Researcher: How does a small protein grip a surface that mixes greasy side chains with backbone groups needing hydrogen bonds? That is the problem posed by this site on Rhizopus nitrogen permease regulator 2.

The target sequence is MEFHGFPRIHSIFYAVFDIIKGTVVKHQVPEGSITPQTHNSSCISETDPQHGKTLIDFEAISEYIIPKKQLYKRLVTLCTNGYKVMGCPVVLNDHERYRHFRNEFRFNLCFVFEQDAETSSYEAVVRKLSRVLEGLEV

Our starting minibinder, 65 residues long, is HSKEIIEETTIYRIQVPFPKPSIESFELKDEEGNSDTIEIISFEKDEDGNNWLILQETRKEIKEN

Modeller: Every structure and outcome here is computed, not measured. Swaps are in the binder, and the residues they touch are the target's.

Researcher: The first trial combines P17S, F26W, S35T and D36A. Binder Pro17 touches target Tyr14 and Phe105, Phe26 lies on Val125, Lys128 and Leu129, Ser35 grazes Phe6, and Asp36 meets Phe6 and hydrogen-bonds to Tyr122. Does the variant hold on more tightly?

Modeller: The prediction says yes, so it becomes the working design. Ser17 adds hydrogen bonds to target Tyr14, Trp26 covers the same helical patch, Thr35 still grazes Phe6, and Ala36 keeps Phe6 but loses Tyr122. The added bonds, larger ring or removed charge could each contribute.

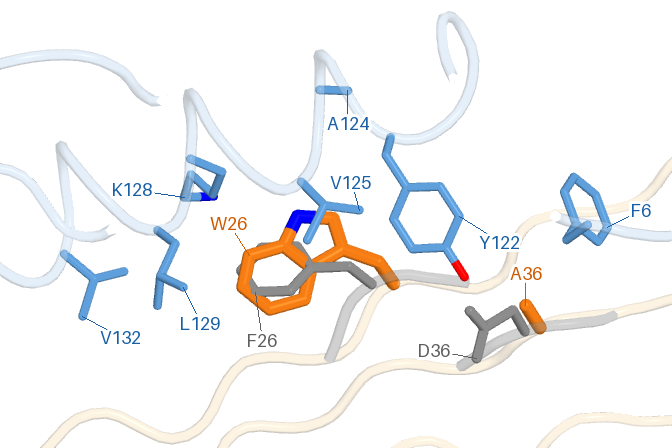
F26W and D36A near target Phe6, Tyr122, Val125 and Leu129, with old side chains gray, new ones orange and target residues blue. Throughout, dashed lines are the polar contacts of just the one model drawn; the description keeps to bonds found in a majority of the models.

Researcher: Binder Ala36 rests on Phe6, and Leu55 on Leu129. How would A36G with L55D fare?

Modeller: Likely far worse, with no reliable pose predicted. A charge at a greasy contact or a flexible glycine in a strand could be responsible.

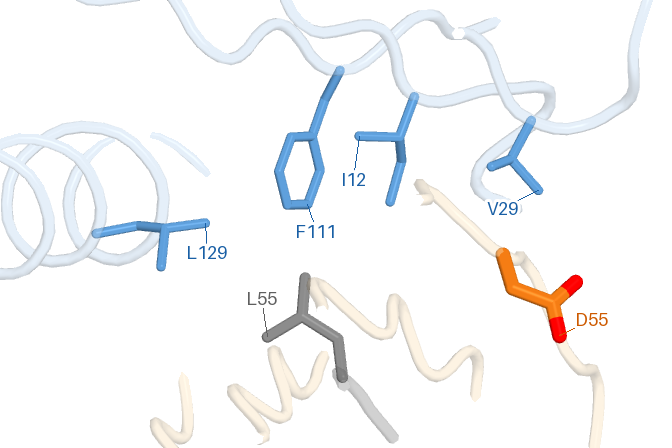
L55D laid onto the earlier pose, near target Phe111 and Leu129.

Researcher: Binder Ile14 sits against Ile12 and Leu109. Does I14W help or harm?

Modeller: It harms predicted binding greatly. Tryptophan reaches target Tyr14, His27, Leu109 and Leu133, but binder Ser17 loses its backbone bond to Tyr14. The bulk probably disturbs the neighboring fit.

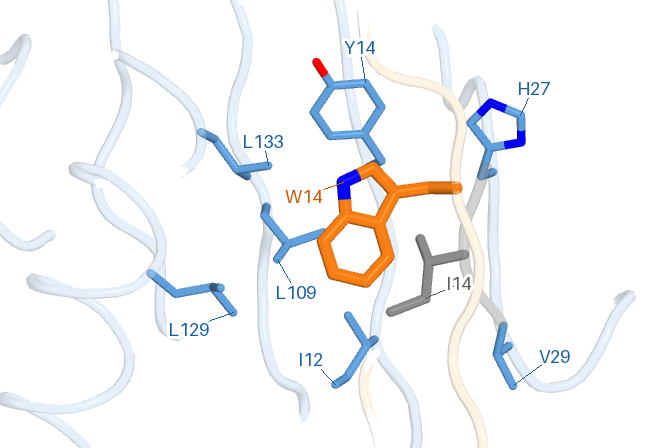
I14W among target Ile12, Tyr14, His27 and Leu109.

Researcher: Binder Glu57 touches Ile9 and hydrogen-bonds to Tyr122, while Lys63 has no lasting partner. Do E57Q and K63R leave affinity intact?

Modeller: Predicted affinity actually rises, and both join the working design. Gln57 keeps those contacts and bonds to the backbone of target Pro7 and Ile9, while Arg63 bonds to Glu2's backbone. An amide can donate hydrogen bonds where a carboxylate cannot, though either swap may explain the gain.

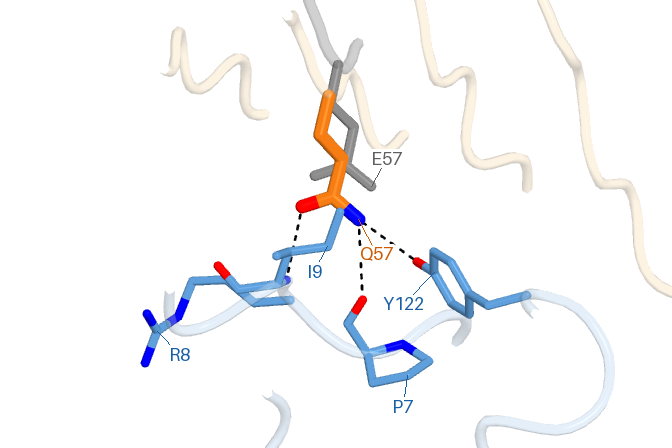
E57Q beside target Pro7, Ile9 and Tyr122.

Researcher: Next come I6A, D30E, L53M and Q57P. Binder Ile6 touches Met1 and Phe3, Asp30 touches Phe6, Leu53 skims Leu109, and Gln57 has those bonds. Is the grip tighter?

Modeller: Seemingly much looser, in a different modelled pose. Ala6 loses contact, Glu30 moves to target Phe105, Met53 skims Ile12, and Pro57 lands on Leu129 and Val132. Proline lacks the amide and disrupts strands, making it one suspect.

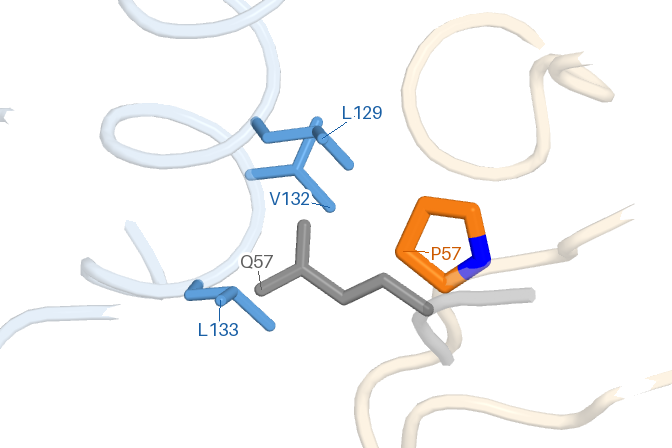
Q57P near target Leu129 and Val132, with the old binder laid onto the new pose.

Researcher: Binder Ser22, in a loop, has no regular contact. How would S22I compare?

Modeller: Likely on par, so serine stays. Isoleucine only brushes target Val132, probably burying little surface.

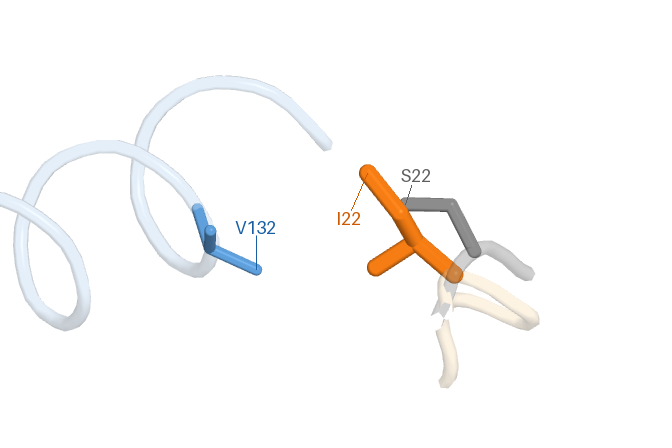
S22I near target Val132.

Researcher: Binder Asn34 leans on Phe6. Is N34K helpful or harmful?

Modeller: Very harmful, as modelled. Lysine touches target Gly5 and Phe6 and bonds to His4's backbone, but binder Gln57 loses its backbone partners. The target's loop may be displaced.

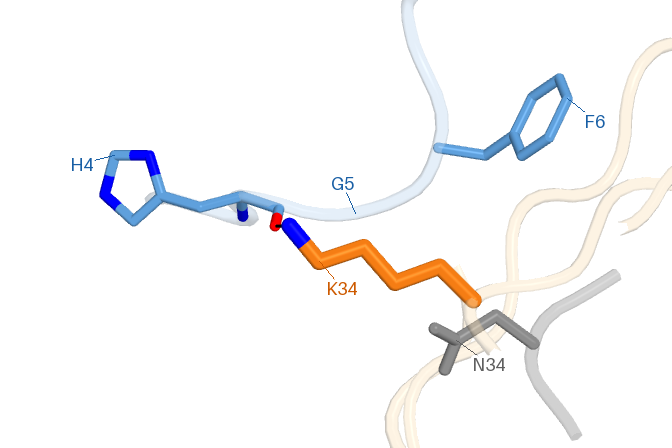
N34K beside target His4, Gly5 and Phe6.

Researcher: Binder Thr35 just reaches Phe6. Does affinity survive T35I?

Modeller: Yes, it is predicted to be about unchanged, and threonine stays. Isoleucine hardly reaches that ring either, suggesting a peripheral position.

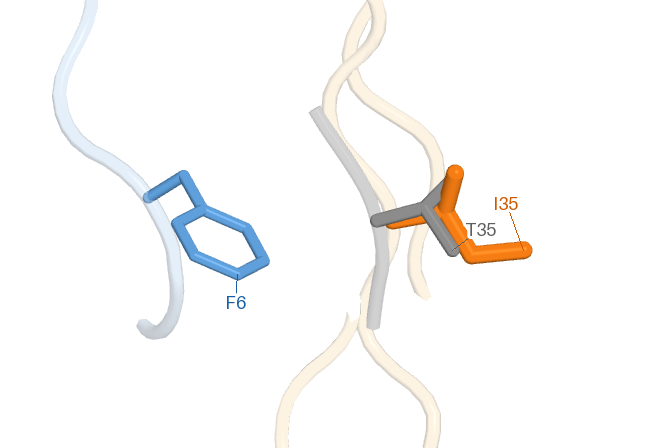
T35I near target Phe6.

Researcher: Binder Glu8 lies against Phe3. Does E8S bind more tightly?

Modeller: Seemingly yes, in the prediction, and it enters the working design. Serine has no steady partner, while binder Pro19 gains target Leu136 and Asn34 gains Gly5. These contacts don't clearly explain the improvement.

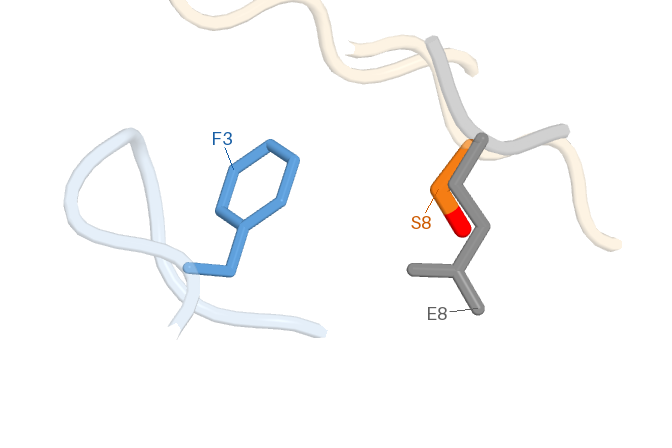
E8S near target Phe3.

Researcher: Binder Glu61 touches Phe3 and His4, bonding to the latter's backbone. How would E61D do?

Modeller: The model ranks it worse. Aspartate merely grazes target Gly5. With the same charge on a shorter arm, it probably cannot reach the old partners.

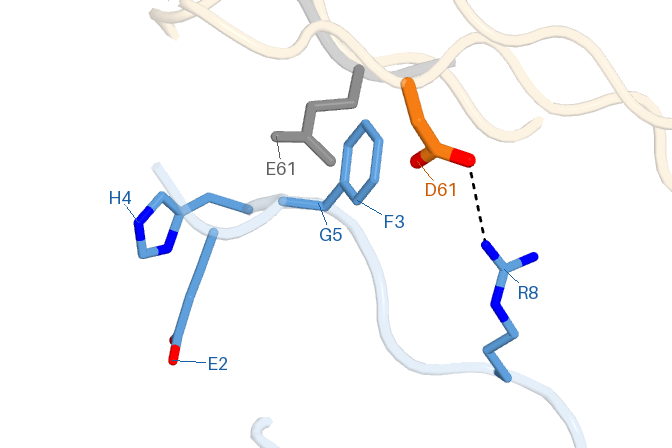
E61D near target Phe3, His4 and Gly5.

Researcher: Binder Arg13 lightly touches His27 and Val29. Does R13Y help or harm?

Modeller: Neither, by prediction, so arginine remains. Tyrosine makes the same faint contacts, so this side chain seems to contribute little.

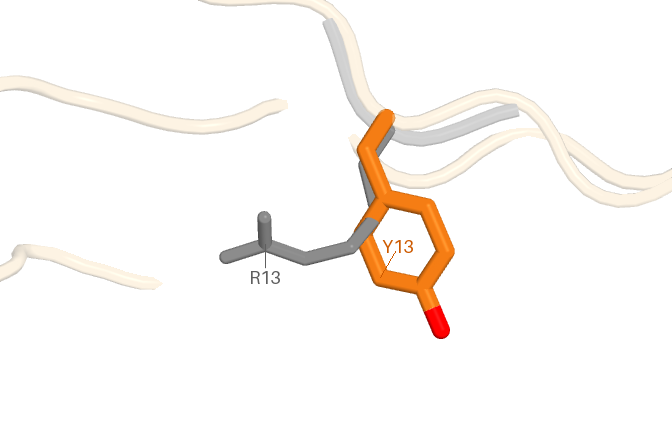
R13Y, with no target residue close enough to draw.

Researcher: Binder Lys20 brushes Leu136. Arg59 lies on Phe3, Pro7 and the like-charged Arg8, and bonds to Phe6's backbone. Do K20V and R59Y preserve affinity?

Modeller: No, predicted affinity drops sharply. Val20 meets target Val132. Tyr59 touches Phe6, Pro7 and Arg8 and bonds to Pro7's backbone and Tyr122, but gives up Phe3 and the Phe6 bond. Arginine may suit this loop despite the repulsion, though its role isn't isolated.

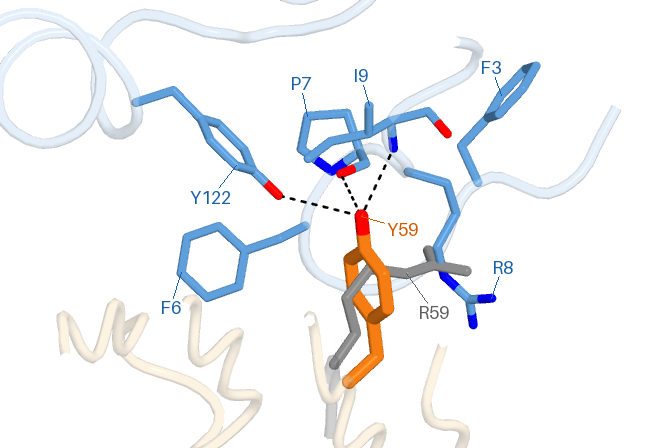
R59Y among target Phe3, Phe6, Pro7, Arg8 and Tyr122.

Researcher: Binder Pro19 rests on Leu136. Does P19R tighten the hold?

Modeller: Seemingly not; the computed grip is similar, and proline stays. Arginine keeps that contact and bonds to the backbone of target Leu136 and Val138, perhaps gaining little over bonds to water.

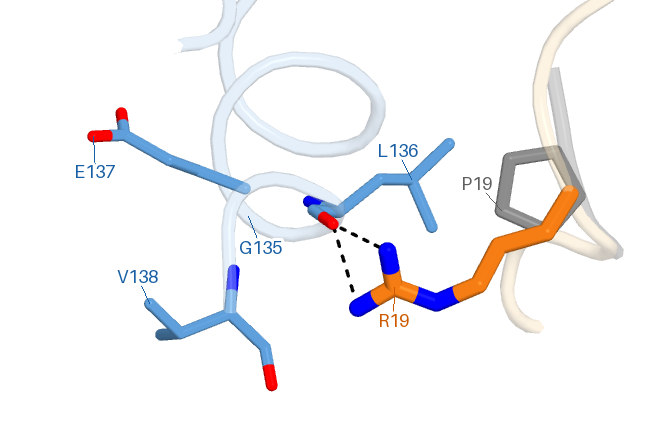
P19R beside target Leu136 and Val138.

Researcher: Consider V16G, E24D, N34Y and E61I. Binder Val16 touches Tyr14, Glu24 touches Val132, Asn34 meets Gly5 and Phe6, and Glu61 holds Phe3 and His4. How would that fare?

Modeller: Likely far worse. Gly16 scarcely reaches target Tyr14, Asp24 forms a salt bridge with Lys128, Tyr34 shifts to His4 and Gly5, and Ile61 retains only Phe3. Lost packing and the lost His4 bond may outweigh the bridge.

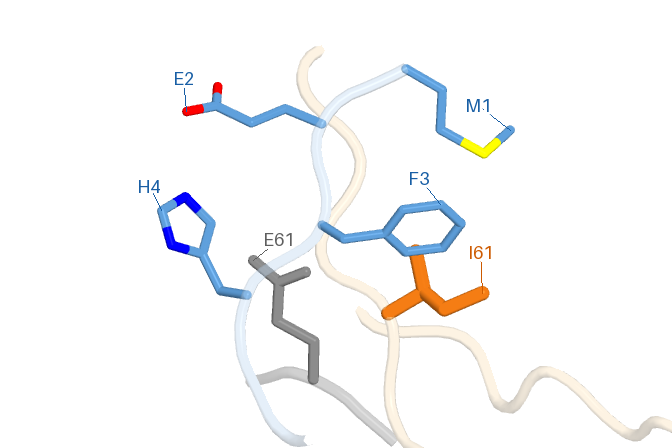
E61I near target Phe3 and His4, with the old binder laid onto the new pose.

Researcher: Binder Leu28 nestles among Phe6, Ser121, Tyr122 and Val125, and Gln57 bonds to Pro7, Ile9 and Tyr122. Do L28Y and Q57M help or harm?

Modeller: Together they badly harm predicted binding. Tyr28 trades target Ser121 and Tyr122 for Ala124, and Met57 touches Ile9 and Tyr122 without hydrogen bonds. Crowding or lost polar pairing could explain it.

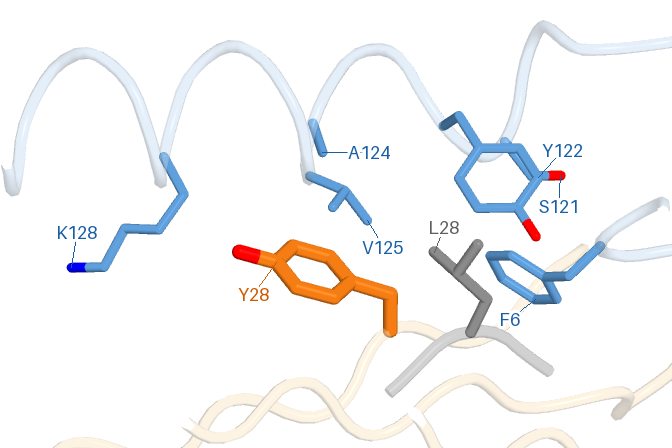
L28Y near target Phe6, Tyr122, Ala124 and Val125.

Researcher: Take Y12F, V16I, P21D and S22I. Binder Tyr12 touches Ile9, Ile12 and Val29 and bonds to Ile9's backbone. Val16 meets Tyr14, Pro21 skims Val132, Leu133 and Leu136, and Ser22 skims Val132. Is affinity intact?

Modeller: Yes, as computed, but none is kept. Phe12 retains the packing without the bond, Ile16 stays on target Tyr14, Asp21 loses contact, and Ile22 meets Val132 and Val138. The hydroxyl may be dispensable, or its loss offset.

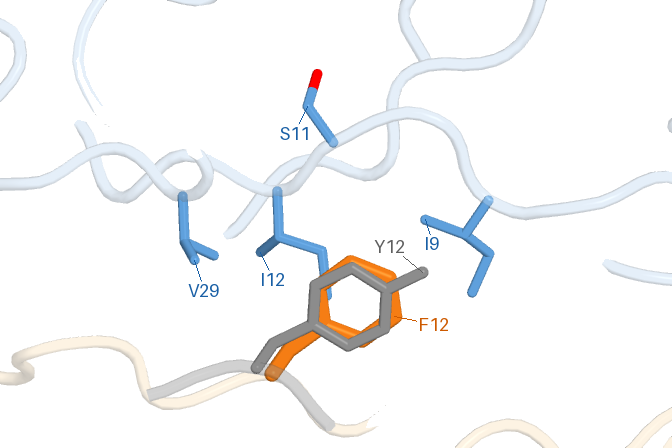
Y12F beside target Ile9, Ile12 and Val29.

Researcher: With binder Leu28 between Phe6 and the helix, and Arg59 along the Phe3 to Arg8 loop, do L28V and R59M grip harder?

Modeller: Seemingly not; the modelled grip loosens greatly. Val28 loses target Tyr122 and Val125, and Met59 touches only Phe6. Valine may be too short, and methionine cannot replace arginine's hydrogen bond.

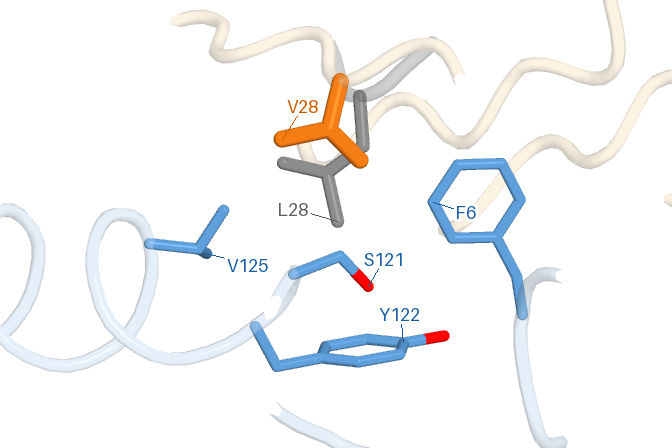
L28V near target Phe6, Ser121, Tyr122 and Val125.

Researcher: Binder Phe18 lies among Tyr14, Phe107, Leu133 and Leu136, and Glu61 holds Phe3 and His4. How would F18I with E61K compare?

Modeller: Likely worse. Ile18 gains target Phe105 but loses Tyr14 and Leu136. Lys61 trades its partners for Gly5 and a salt bridge to Glu2. Either loss might account for the decline.

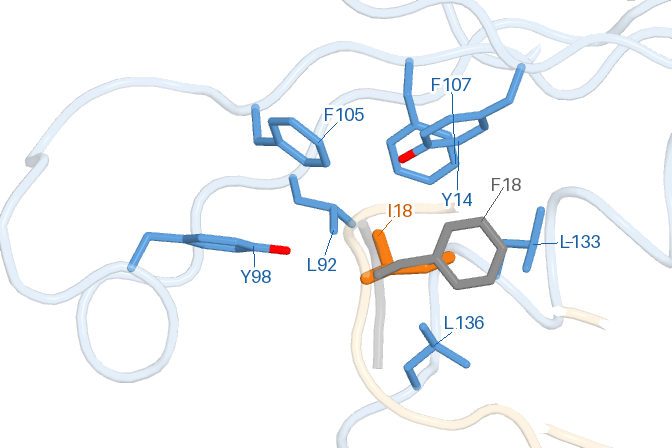
F18I among target Tyr14, Phe105, Phe107, Leu133 and Leu136.

Researcher: Binder Ser17 bonds to Tyr14, Pro21 and Ser22 lie lightly by Val132, and Gln57 bonds to Pro7, Ile9 and Tyr122. Do S17V, P21W, S22I and Q57F help or harm?

Modeller: They are predicted to harm severely, leaving no trustworthy pose. Removing hydrogen-bonding side chains at 17 and 57 is a plausible cause, as is the added bulk.

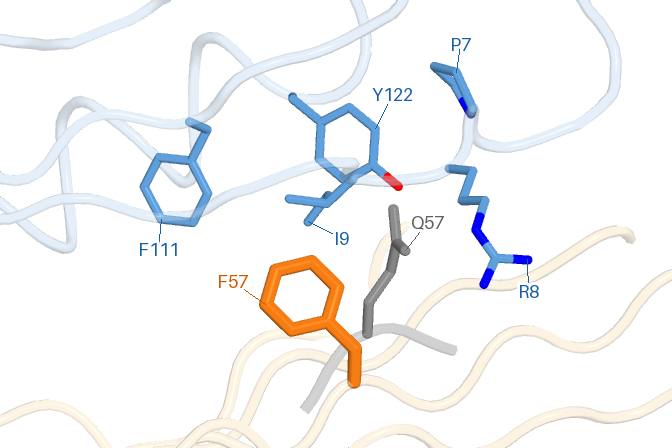
Q57F near target Pro7, Ile9 and Tyr122.

Researcher: Which design is best overall?

Modeller: The one carrying E8S, P17S, F26W, S35T, D36A, E57Q and K63R, predicted to bind far better than the start, with a confident interface.

Its sequence is HSKEIIESTTIYRIQVSFPKPSIESWELKDEEGNTATIEIISFEKDEDGNNWLILQQTRKEIREN

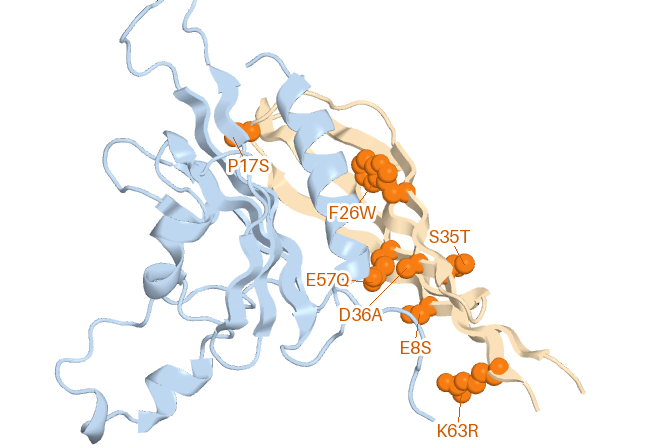
The final complex, target pale blue and binder pale orange, with side chains changed from the start as orange spheres.

Researcher: What does this target want from a binder?

Modeller: The predictions favor fitted hydrophobic side chains on its strands and helix: binder Ile14 against target Ile12 and Leu109, rings at 12, 18 and 26, and leucine at 28. They favor hydrogen bonding from binder Ser17 to target Tyr14, and from Gln57, Arg59, Glu61 and Arg63 to the backbone of the target's N-terminal loop. Many of these preferences come from combined swaps, so individual credit is uncertain.

Binder positions 13, 19, 22 and 35 tolerate the swaps tried, and a small serine beats glutamate at 8. The clearest things to avoid are tryptophan at 14, lysine at 34 and a shortened acid at 61. Every variant that makes 57 nonpolar or replaces Arg59 is also predicted to fare far worse.